# Nanobody mutations against a bacterial carrier domain

The nanobody covers a mostly helical face of a bacterial carrier domain-containing protein, where hydrophobic side chains lie among polar and acidic ones.

Target sequence: MKHEQLVREFFARNAASSLPEGQDGLDVYYLDAGLIDSFGIVTMISDFESALGITFTAEDMQSYEFQTVGGLIGILDRLAASSAA

Starting nanobody: QVQLVESGGGLVQAGGSLRLSCAASGRTDILYAMGWFRQAPGKEREFVAAIELSGGSTYYADSVKGRFTISRDNAKNTVYLQMNSLKPEDTAVYYCAAAIMIGDPRRESYYIYWGQGTQVTVSS

Predicted structure:
Amino acid sequence: MKHEQLVREFFARNAASSLPEGQDGLDVYYLDAGLIDSFGIVTMISDFESALGITFTAEDMQSYEFQTVGGLIGILDRLAASSAA
Amino acid sequence: QVQLVESGGGLVQAGGSLRLSCAASGRTDILYAMGWFRQAPGKEREFVAAIELSGGSTYYADSVKGRFTISRDNAKNTVYLQMNSLKPEDTAVYYCAAAIMIGDPRRESYYIYWGQGTQVTVSS
């Protein structure tokens, strides 16, 4: 997972509580768990698009993967790899 | 990214009808669902109705089933709430909201974009 640290740093800066370490943190449903609110989602999208030069698609955002920390990392890894190609 | 603008609110007598509109602009291709919430003075904001934009599935609060109908016009990125058989208890500020993620359409936290609200007042 190339972008795990980037994502964990985002949540460290912006979340109401800390993520568990390891796989337990990756399985967190960050909006449902209250880690960030709806305003935080807007910030998250903007920050990652700017930092990585990527654009989230509707398909990405509406996927089940987009709901968890680990799934989000996977989407970022895929989008960043496509952009670099 | 996305702006929501409500319209159609106003004063109406009990038993009457109103149609609310919510126009979405900006990056509307990312929207998964749109819905309506309402807040009466001194009460918590509550779910009214929602529609999934790709599948057309609709959801209603029990208090409005059979009286309110949510619909959409994809050509204008607009969602409508047809409110029939209005009661004084329907008096509230009605908010349009939009979600980009799959989730529970009845939960307030599901929606990340919100309009400014439109007042609906139902007189006896």

Residues are numbered sequentially along each chain, with no antibody numbering scheme. All structures and binding effects here are computed, and however plausible, none has been measured.

At the start, the binder's CDR1 loop reaches the target's Glu49, Phe56, Met61 and Gln62. Its CDR3 loop extends from Asp32, across Ser38, Ile41 and Val42, to the stretch between Met61 and Gln67. Each round mutates the best design so far, called the template.

## Round 1: serine 109 to glycine

The binder's Ser109, in CDR3, only grazes the target's Leu31. With glycine there, the binder is predicted to be a weaker hit than the template. The complex cannot be modelled reliably, and so slight a contact hardly explains the loss, though glycine may loosen the loop.

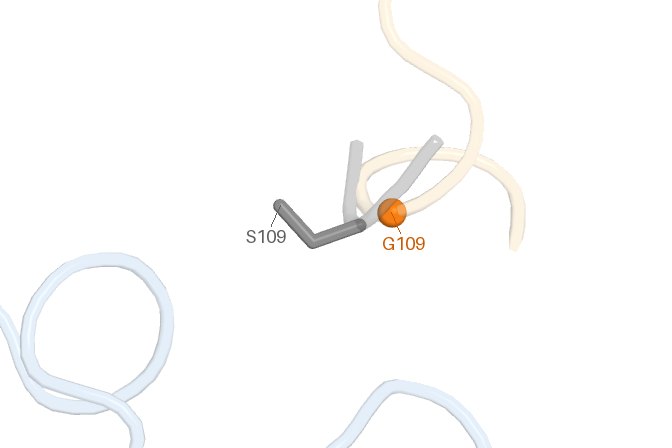
Serine 109 to glycine, with the old side chain gray and the new one orange; target residues, blue in these close-ups, are too distant to be drawn here. In every panel, a dashed line is a polar contact in that particular model; the text counts only contacts that most of the models share.

## Round 2: serine 109 to lysine

The same serine, at the fringe of the target's Leu31, becomes lysine. Next to the template, this variant is predicted to bind better. Lys109 hydrogen-bonds to the backbone of the target's Asp32, and the binder's Tyr110 now rests against that aspartate. A long, positive side chain probably suits this acidic edge, which serine cannot reach. The variant becomes the template.

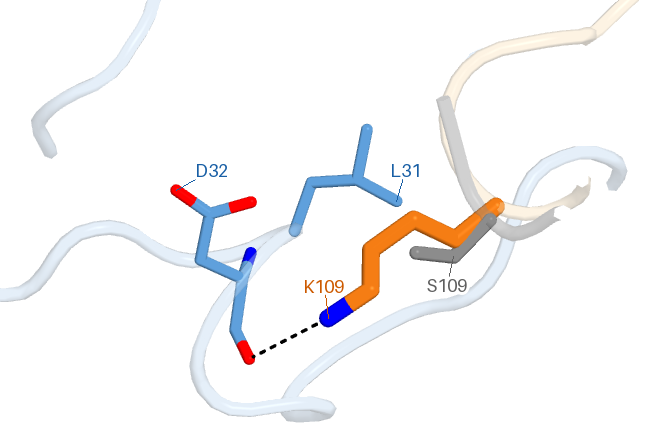
Serine 109 to lysine, beside the target's Leu31 and Asp32.

## Round 3: arginine 27 to tyrosine and isoleucine 100 to serine

In CDR1, Arg27 forms a salt bridge with the target's Glu49 and a hydrogen bond to the Phe56 backbone. In CDR3, Ile100 leans on the target's Met61. Swapped into the template, the two mutations severely impair predicted binding. No dependable complex emerges. A charge pair and a hydrophobic contact are removed together, and either could be responsible.

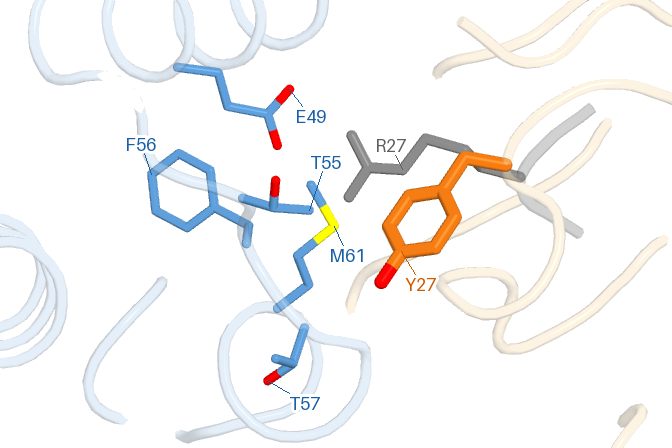
Arginine 27 to tyrosine, near the target's Glu49, Thr55, Phe56 and Met61.

## Round 4: methionine 101 to phenylalanine and aspartate 104 to serine

The binder's Met101 nestles against the target's Leu31, Phe66 and Gln67, while Asp104 has no lasting contact. These mutations, when placed in the template, leave predicted binding about where it was.

Phe101 keeps methionine's partners and adds the target's Ile41, and Ser104 stays clear of the target. Elsewhere, the binder's Leu31 backbone bonds to Gln62, its Ile102 meets Tyr64, and its Arg107 pairs with Asp32. The hydrophobic patch seems to have room for a ring, but the added contacts bring no net gain, and the template stays.

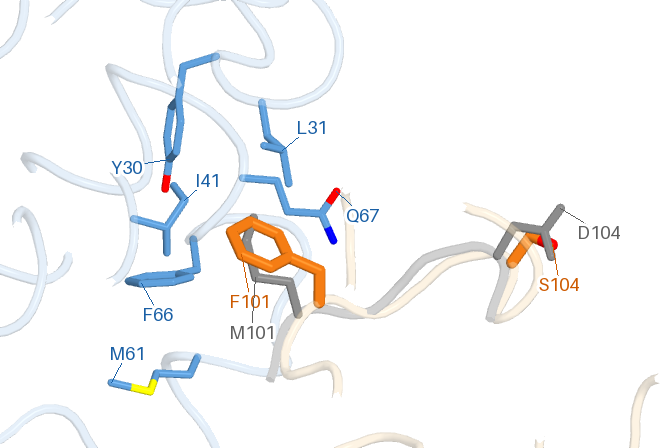
Methionine 101 to phenylalanine and aspartate 104 to serine, with the target's Leu31, Ile41, Phe66 and Gln67.

## Round 5: isoleucine 30 to threonine

Ile30, in CDR1, lies against the target's Ala58 and Met61 and hydrogen-bonds to Gln62 through its own backbone. The takeaway for threonine is that predicted binding holds steady. Thr30 preserves all these contacts, probably because it is similarly branched and the hydrogen bond needs no particular side chain. The template keeps isoleucine.

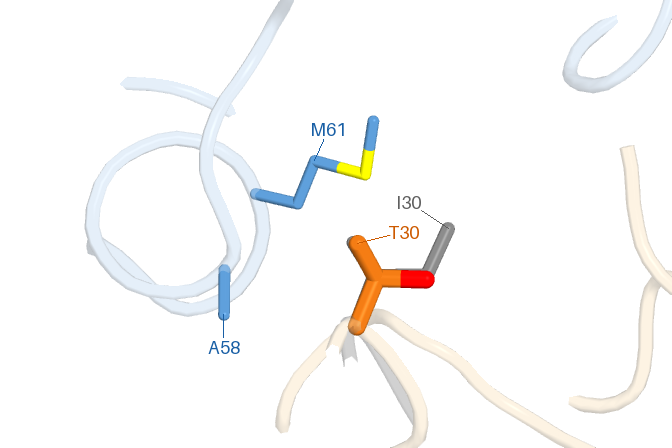
Isoleucine 30 to threonine, against the target's Ala58 and Met61.

## Round 6: tyrosine 32 to threonine

The binder's Tyr32, also in CDR1, rests on the target's Gln62. The threonine variant is expected to bind far less tightly than the template. Its placement on the target is uncertain. Threonine may simply be too short to lie along the glutamine.

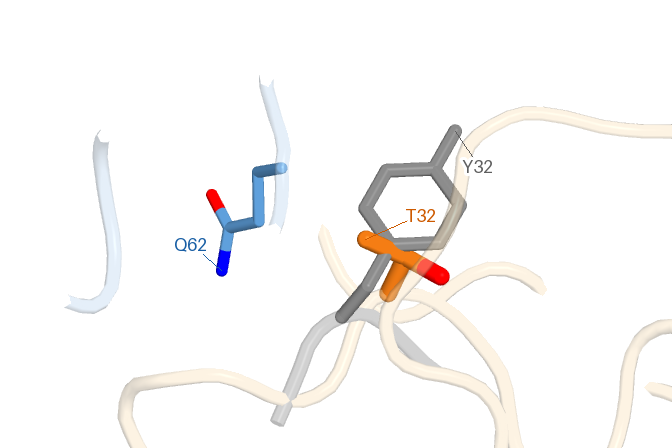
Tyrosine 32 to threonine, next to the target's Gln62.

## Round 7: leucine 31 to lysine and isoleucine 112 to phenylalanine

The binder's Leu31 just brushes the target's Gln62, and Ile112, in CDR3, sits against the target's Ser38, Ile41 and Val42. Carrying both mutations, the binder is a weaker predicted hit than the template. The model settles on no clear arrangement. A rigid ring could crowd the target's helix, but the new lysine may equally be at fault.

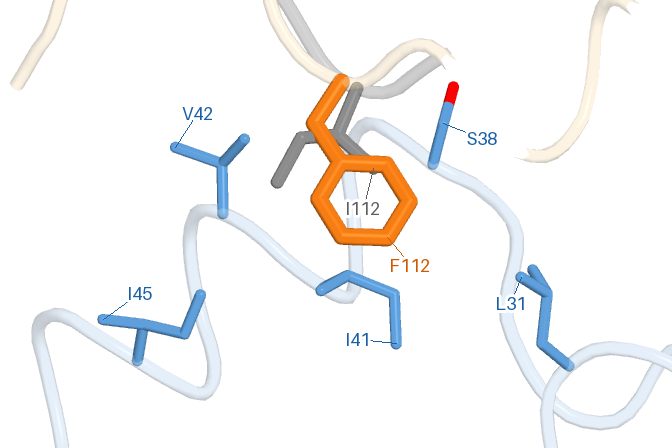
Isoleucine 112 to phenylalanine, facing the target's Ser38, Ile41, Val42 and Ile45.

## Round 8: isoleucine 100 to tyrosine

Ile100, the CDR3 residue leaning on the target's Met61, is now mutated alone. Compared with the template, the tyrosine variant binds far worse in the prediction. No trustworthy complex results. Together with round 3, this suggests a snug hydrophobic site ill suited to a large ring or a hydroxyl group, although only tyrosine is tested in isolation.

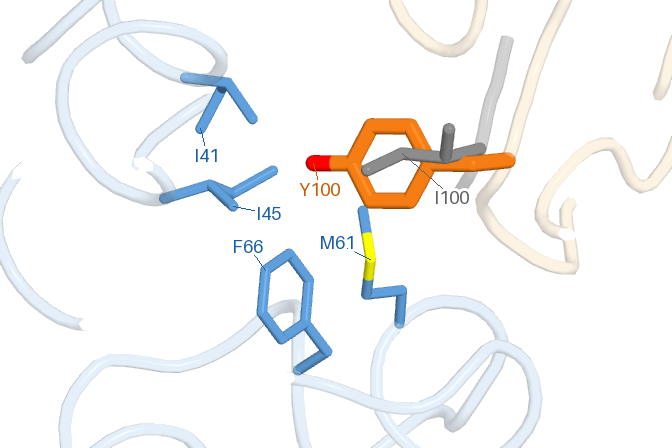
Isoleucine 100 to tyrosine, among the target's Ile41, Ile45, Met61 and Phe66.

## Round 9: methionine 101 to leucine and lysine 109 to serine

Met101 contacts the target's Leu31, Phe66 and Gln67, and Lys109 bonds to the Asp32 backbone. Introduced into the template, the pair impairs computed binding. The binder's position is poorly defined. Undoing the gain of round 2 could be enough to explain this, so little can be concluded about leucine.

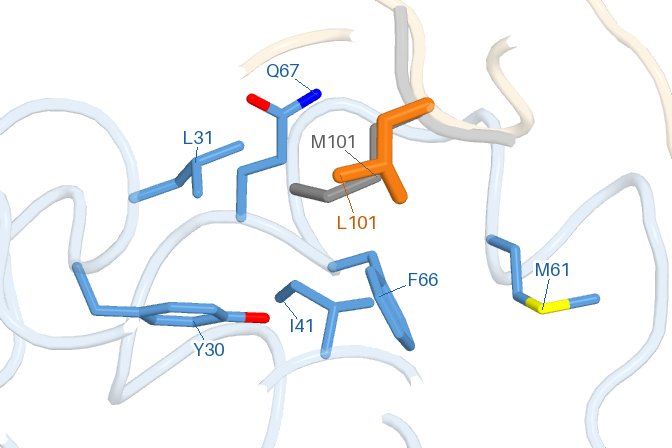
Methionine 101 to leucine, near the target's Leu31, Ile41, Phe66 and Gln67.

## Round 10: methionine 101 to isoleucine and isoleucine 102 to proline

Met101 occupies its patch by the target's Leu31 and Phe66. Its neighbor Ile102 touches the target's Gln62 and makes a backbone hydrogen bond to Gln67. Placed in the template, these mutations shift predicted binding unfavorably. The resulting complex is too uncertain to interpret. Proline restricts the backbone and lacks an amide hydrogen, while isoleucine has less reach than methionine, and either might disturb the fit.

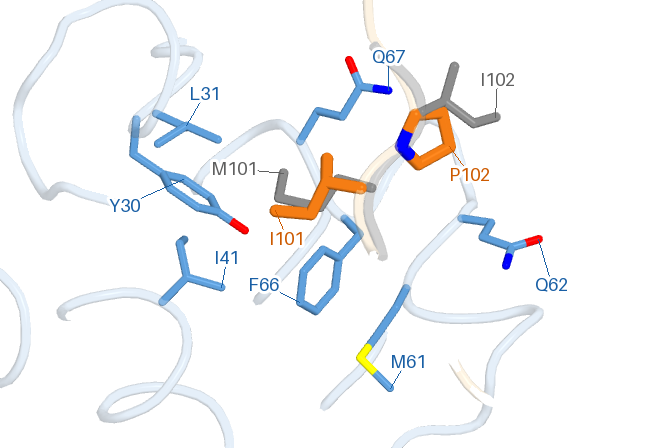
Methionine 101 to isoleucine and isoleucine 102 to proline, with the target's Leu31, Gln62, Phe66 and Gln67.

## Round 11: tyrosine 32 to lysine and alanine 99 to glutamine

Tyr32 lies on the target's Gln62, whereas Ala99, in CDR3, makes no stable contact. The upshot is that predicted binding improves.

Lys32 keeps the Gln62 contact, Gln99 remains off the target, and the binder's Ile102 now also presses against Gln67. Lysine's long hydrocarbon stem may stand in for the ring where threonine is too short. Glutamine could act indirectly on the loop, so the credit cannot be divided. Both mutations enter the template.

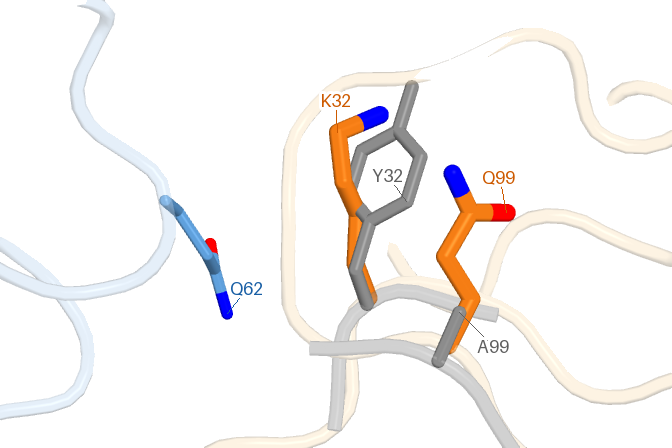
Tyrosine 32 to lysine and alanine 99 to glutamine, with the target's Gln62.

## Round 12: lysine 109 to phenylalanine

Lys109 supplies the hydrogen bond to the target's Asp32 backbone. The phenylalanine variant is modelled as binding far less tightly than the template. It finds no convincing position on the target. The ring offers bulk with neither a donor nor a charge, which is probably a poor match for this acidic edge.

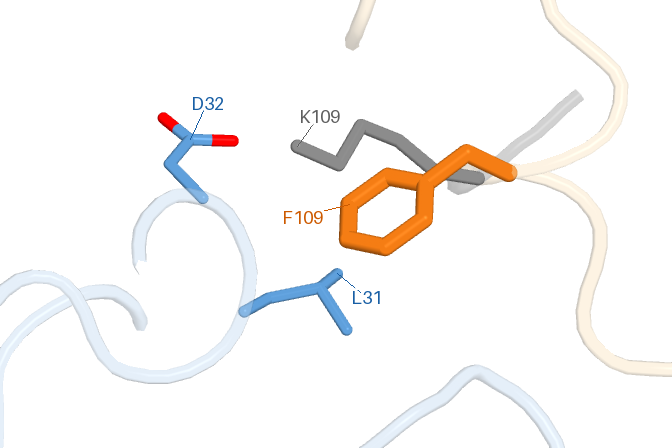
Lysine 109 to phenylalanine, beside the target's Leu31 and Asp32.

## Round 13: glycine 55 to aspartate and isoleucine 102 to leucine

Gly55, in CDR2, has no persistent target contact. Ile102 now fits against the target's Gln62, Tyr64 and Gln67, with its backbone bonded to Gln67. The binder with both mutations is predicted to be a stronger hit than the template.

Leu102 touches the same residues but loses the backbone bond, and Asp55 does not engage the target. The contacts do not explain the gain, which could come from either mutation. Both are carried forward.

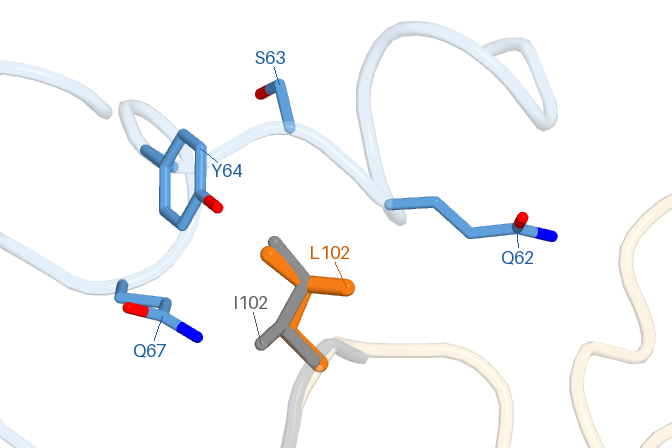
Isoleucine 102 to leucine, against the target's Gln62, Ser63, Tyr64 and Gln67.

## Round 14: arginine 27 to isoleucine and leucine 102 to tyrosine

Arg27 holds the target's Glu49 and Phe56 backbone, and Leu102 lies among Gln62, Tyr64 and Gln67. Next to the template, this variant is expected to bind far worse. No reliable structure is obtained. Isoleucine cannot reproduce arginine's polar bonds, and tyrosine may be too large for its site, but the two effects cannot be separated.

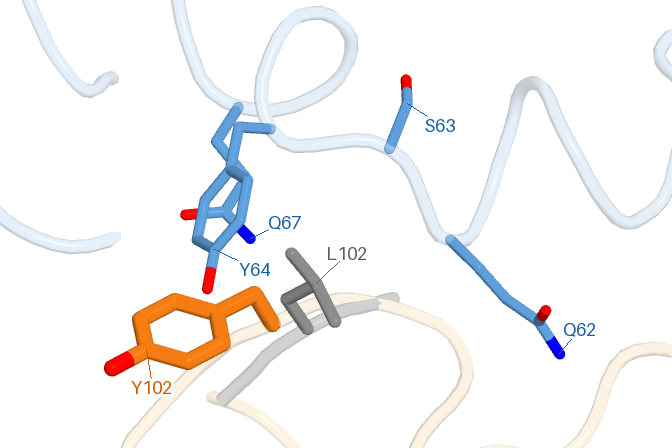
Leucine 102 to tyrosine, near the target's Gln62, Ser63, Tyr64 and Gln67.

## Round 15: arginine 27 to tyrosine and lysine 109 to threonine

Arg27 pairs with the target's Glu49 and bonds to the Phe56 backbone, while Lys109 bonds to the Asp32 backbone. Swapped into the template, these mutations sharply impair predicted binding. How the binder would sit is unclear. Each removes a positive charge near an acidic target residue, so both may contribute.

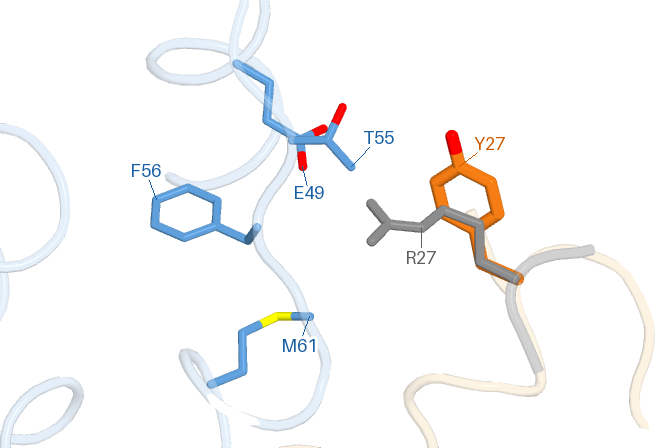
Arginine 27 to tyrosine, with the target's Glu49, Thr55, Phe56 and Met61.

## Round 16: lysine 109 to serine

Lys109, still bonded to the target's Asp32 backbone, reverts to serine with no accompanying mutation. In the template, this shifts computed binding unfavorably. Ser109 makes only glancing contact with the target's Leu31 and Ser38, and the hydrogen bond is gone. This mirrors round 2 and supports the inference that lysine's reach and charge matter here.

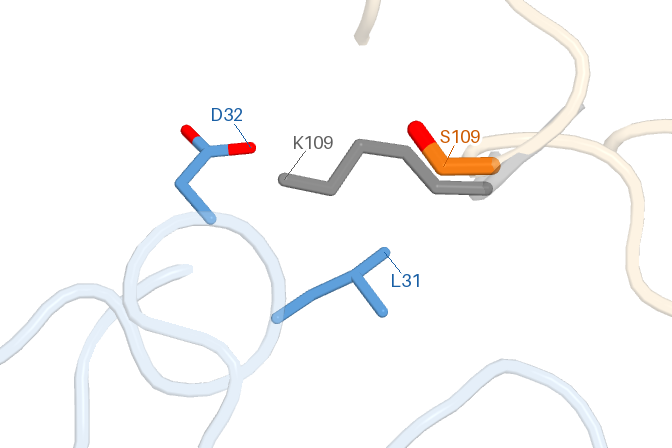
Lysine 109 to serine, beside the target's Leu31 and Asp32.

## Round 17: isoleucine 112 to asparagine

Ile112 lies against the target's Ser38, Ile41 and Val42. The takeaway for asparagine is that predicted binding improves greatly.

Asn112 trades that packing for a hydrogen bond to the Ser38 backbone, while the binder's Lys109 loses its bond to the Asp32 backbone. Backbone groups near the start of a helix often lack partners, and a small amide may satisfy one as neither isoleucine nor phenylalanine can. The mutation is kept.

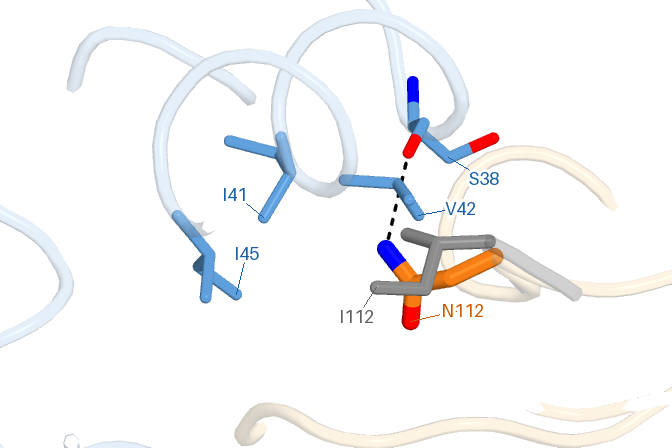
Isoleucine 112 to asparagine, facing the target's Ser38, Ile41, Val42 and Ile45.

## The resulting design

The best design is that of round 17, predicted to bind far better than the starting nanobody, with a confidently modelled interface. It differs from the start by Lys32, Asp55, Gln99, Leu102, Lys109 and Asn112.

Final sequence: QVQLVESGGGLVQAGGSLRLSCAASGRTDILKAMGWFRQAPGKEREFVAAIELSDGSTYYADSVKGRFTISRDNAKNTVYLQMNSLKPEDTAVYYCAAQIMLGDPRREKYYNYWGQGTQVTVSS

In this complex, Lys109 forms a salt bridge with the target's Asp32. The binder's Tyr110 hydrogen-bonds to that aspartate and lies against it and the target's Leu31. The Tyr111 backbone joins Asn112 in bonding to the target's Ser38, while the binder's Tyr113 covers Val42 and its framework residue Trp114 meets Phe39.

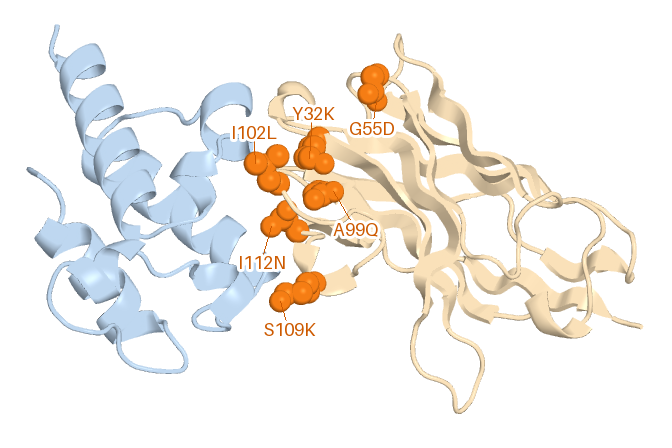
The whole final complex, with the target pale blue, the binder pale orange and side chains that differ from the start as orange spheres.

## What this target wants from a binder

The predictions favor long, positive side chains facing the target's acidic residues: lysine at binder position 109 for Asp32, and arginine at 27 for Glu49. The evidence is direct for lysine. Every replacement of arginine fares far worse, but always alongside another mutation. At 112, the predictions strongly favor asparagine, which bonds to the target's Ser38 backbone despite the hydrophobic surroundings.

In the center, they favor hydrophobic side chains of fitting size: isoleucine at 100 against the target's Met61, methionine or phenylalanine at 101 by Leu31 and Phe66, and leucine or isoleucine at 102 by Gln62, Tyr64 and Gln67. Position 32 appears to need enough length to reach Gln62, and position 30 accepts isoleucine or threonine. Asp55 and Gln99 belong to the best design, but their own contributions are unknown.

The clearest things to avoid, on these predictions, are threonine at 32, tyrosine at 100, and glycine, serine or phenylalanine at 109. Proline or tyrosine at 102 and phenylalanine at 112 are also suspect, though each is seen only in a double mutant.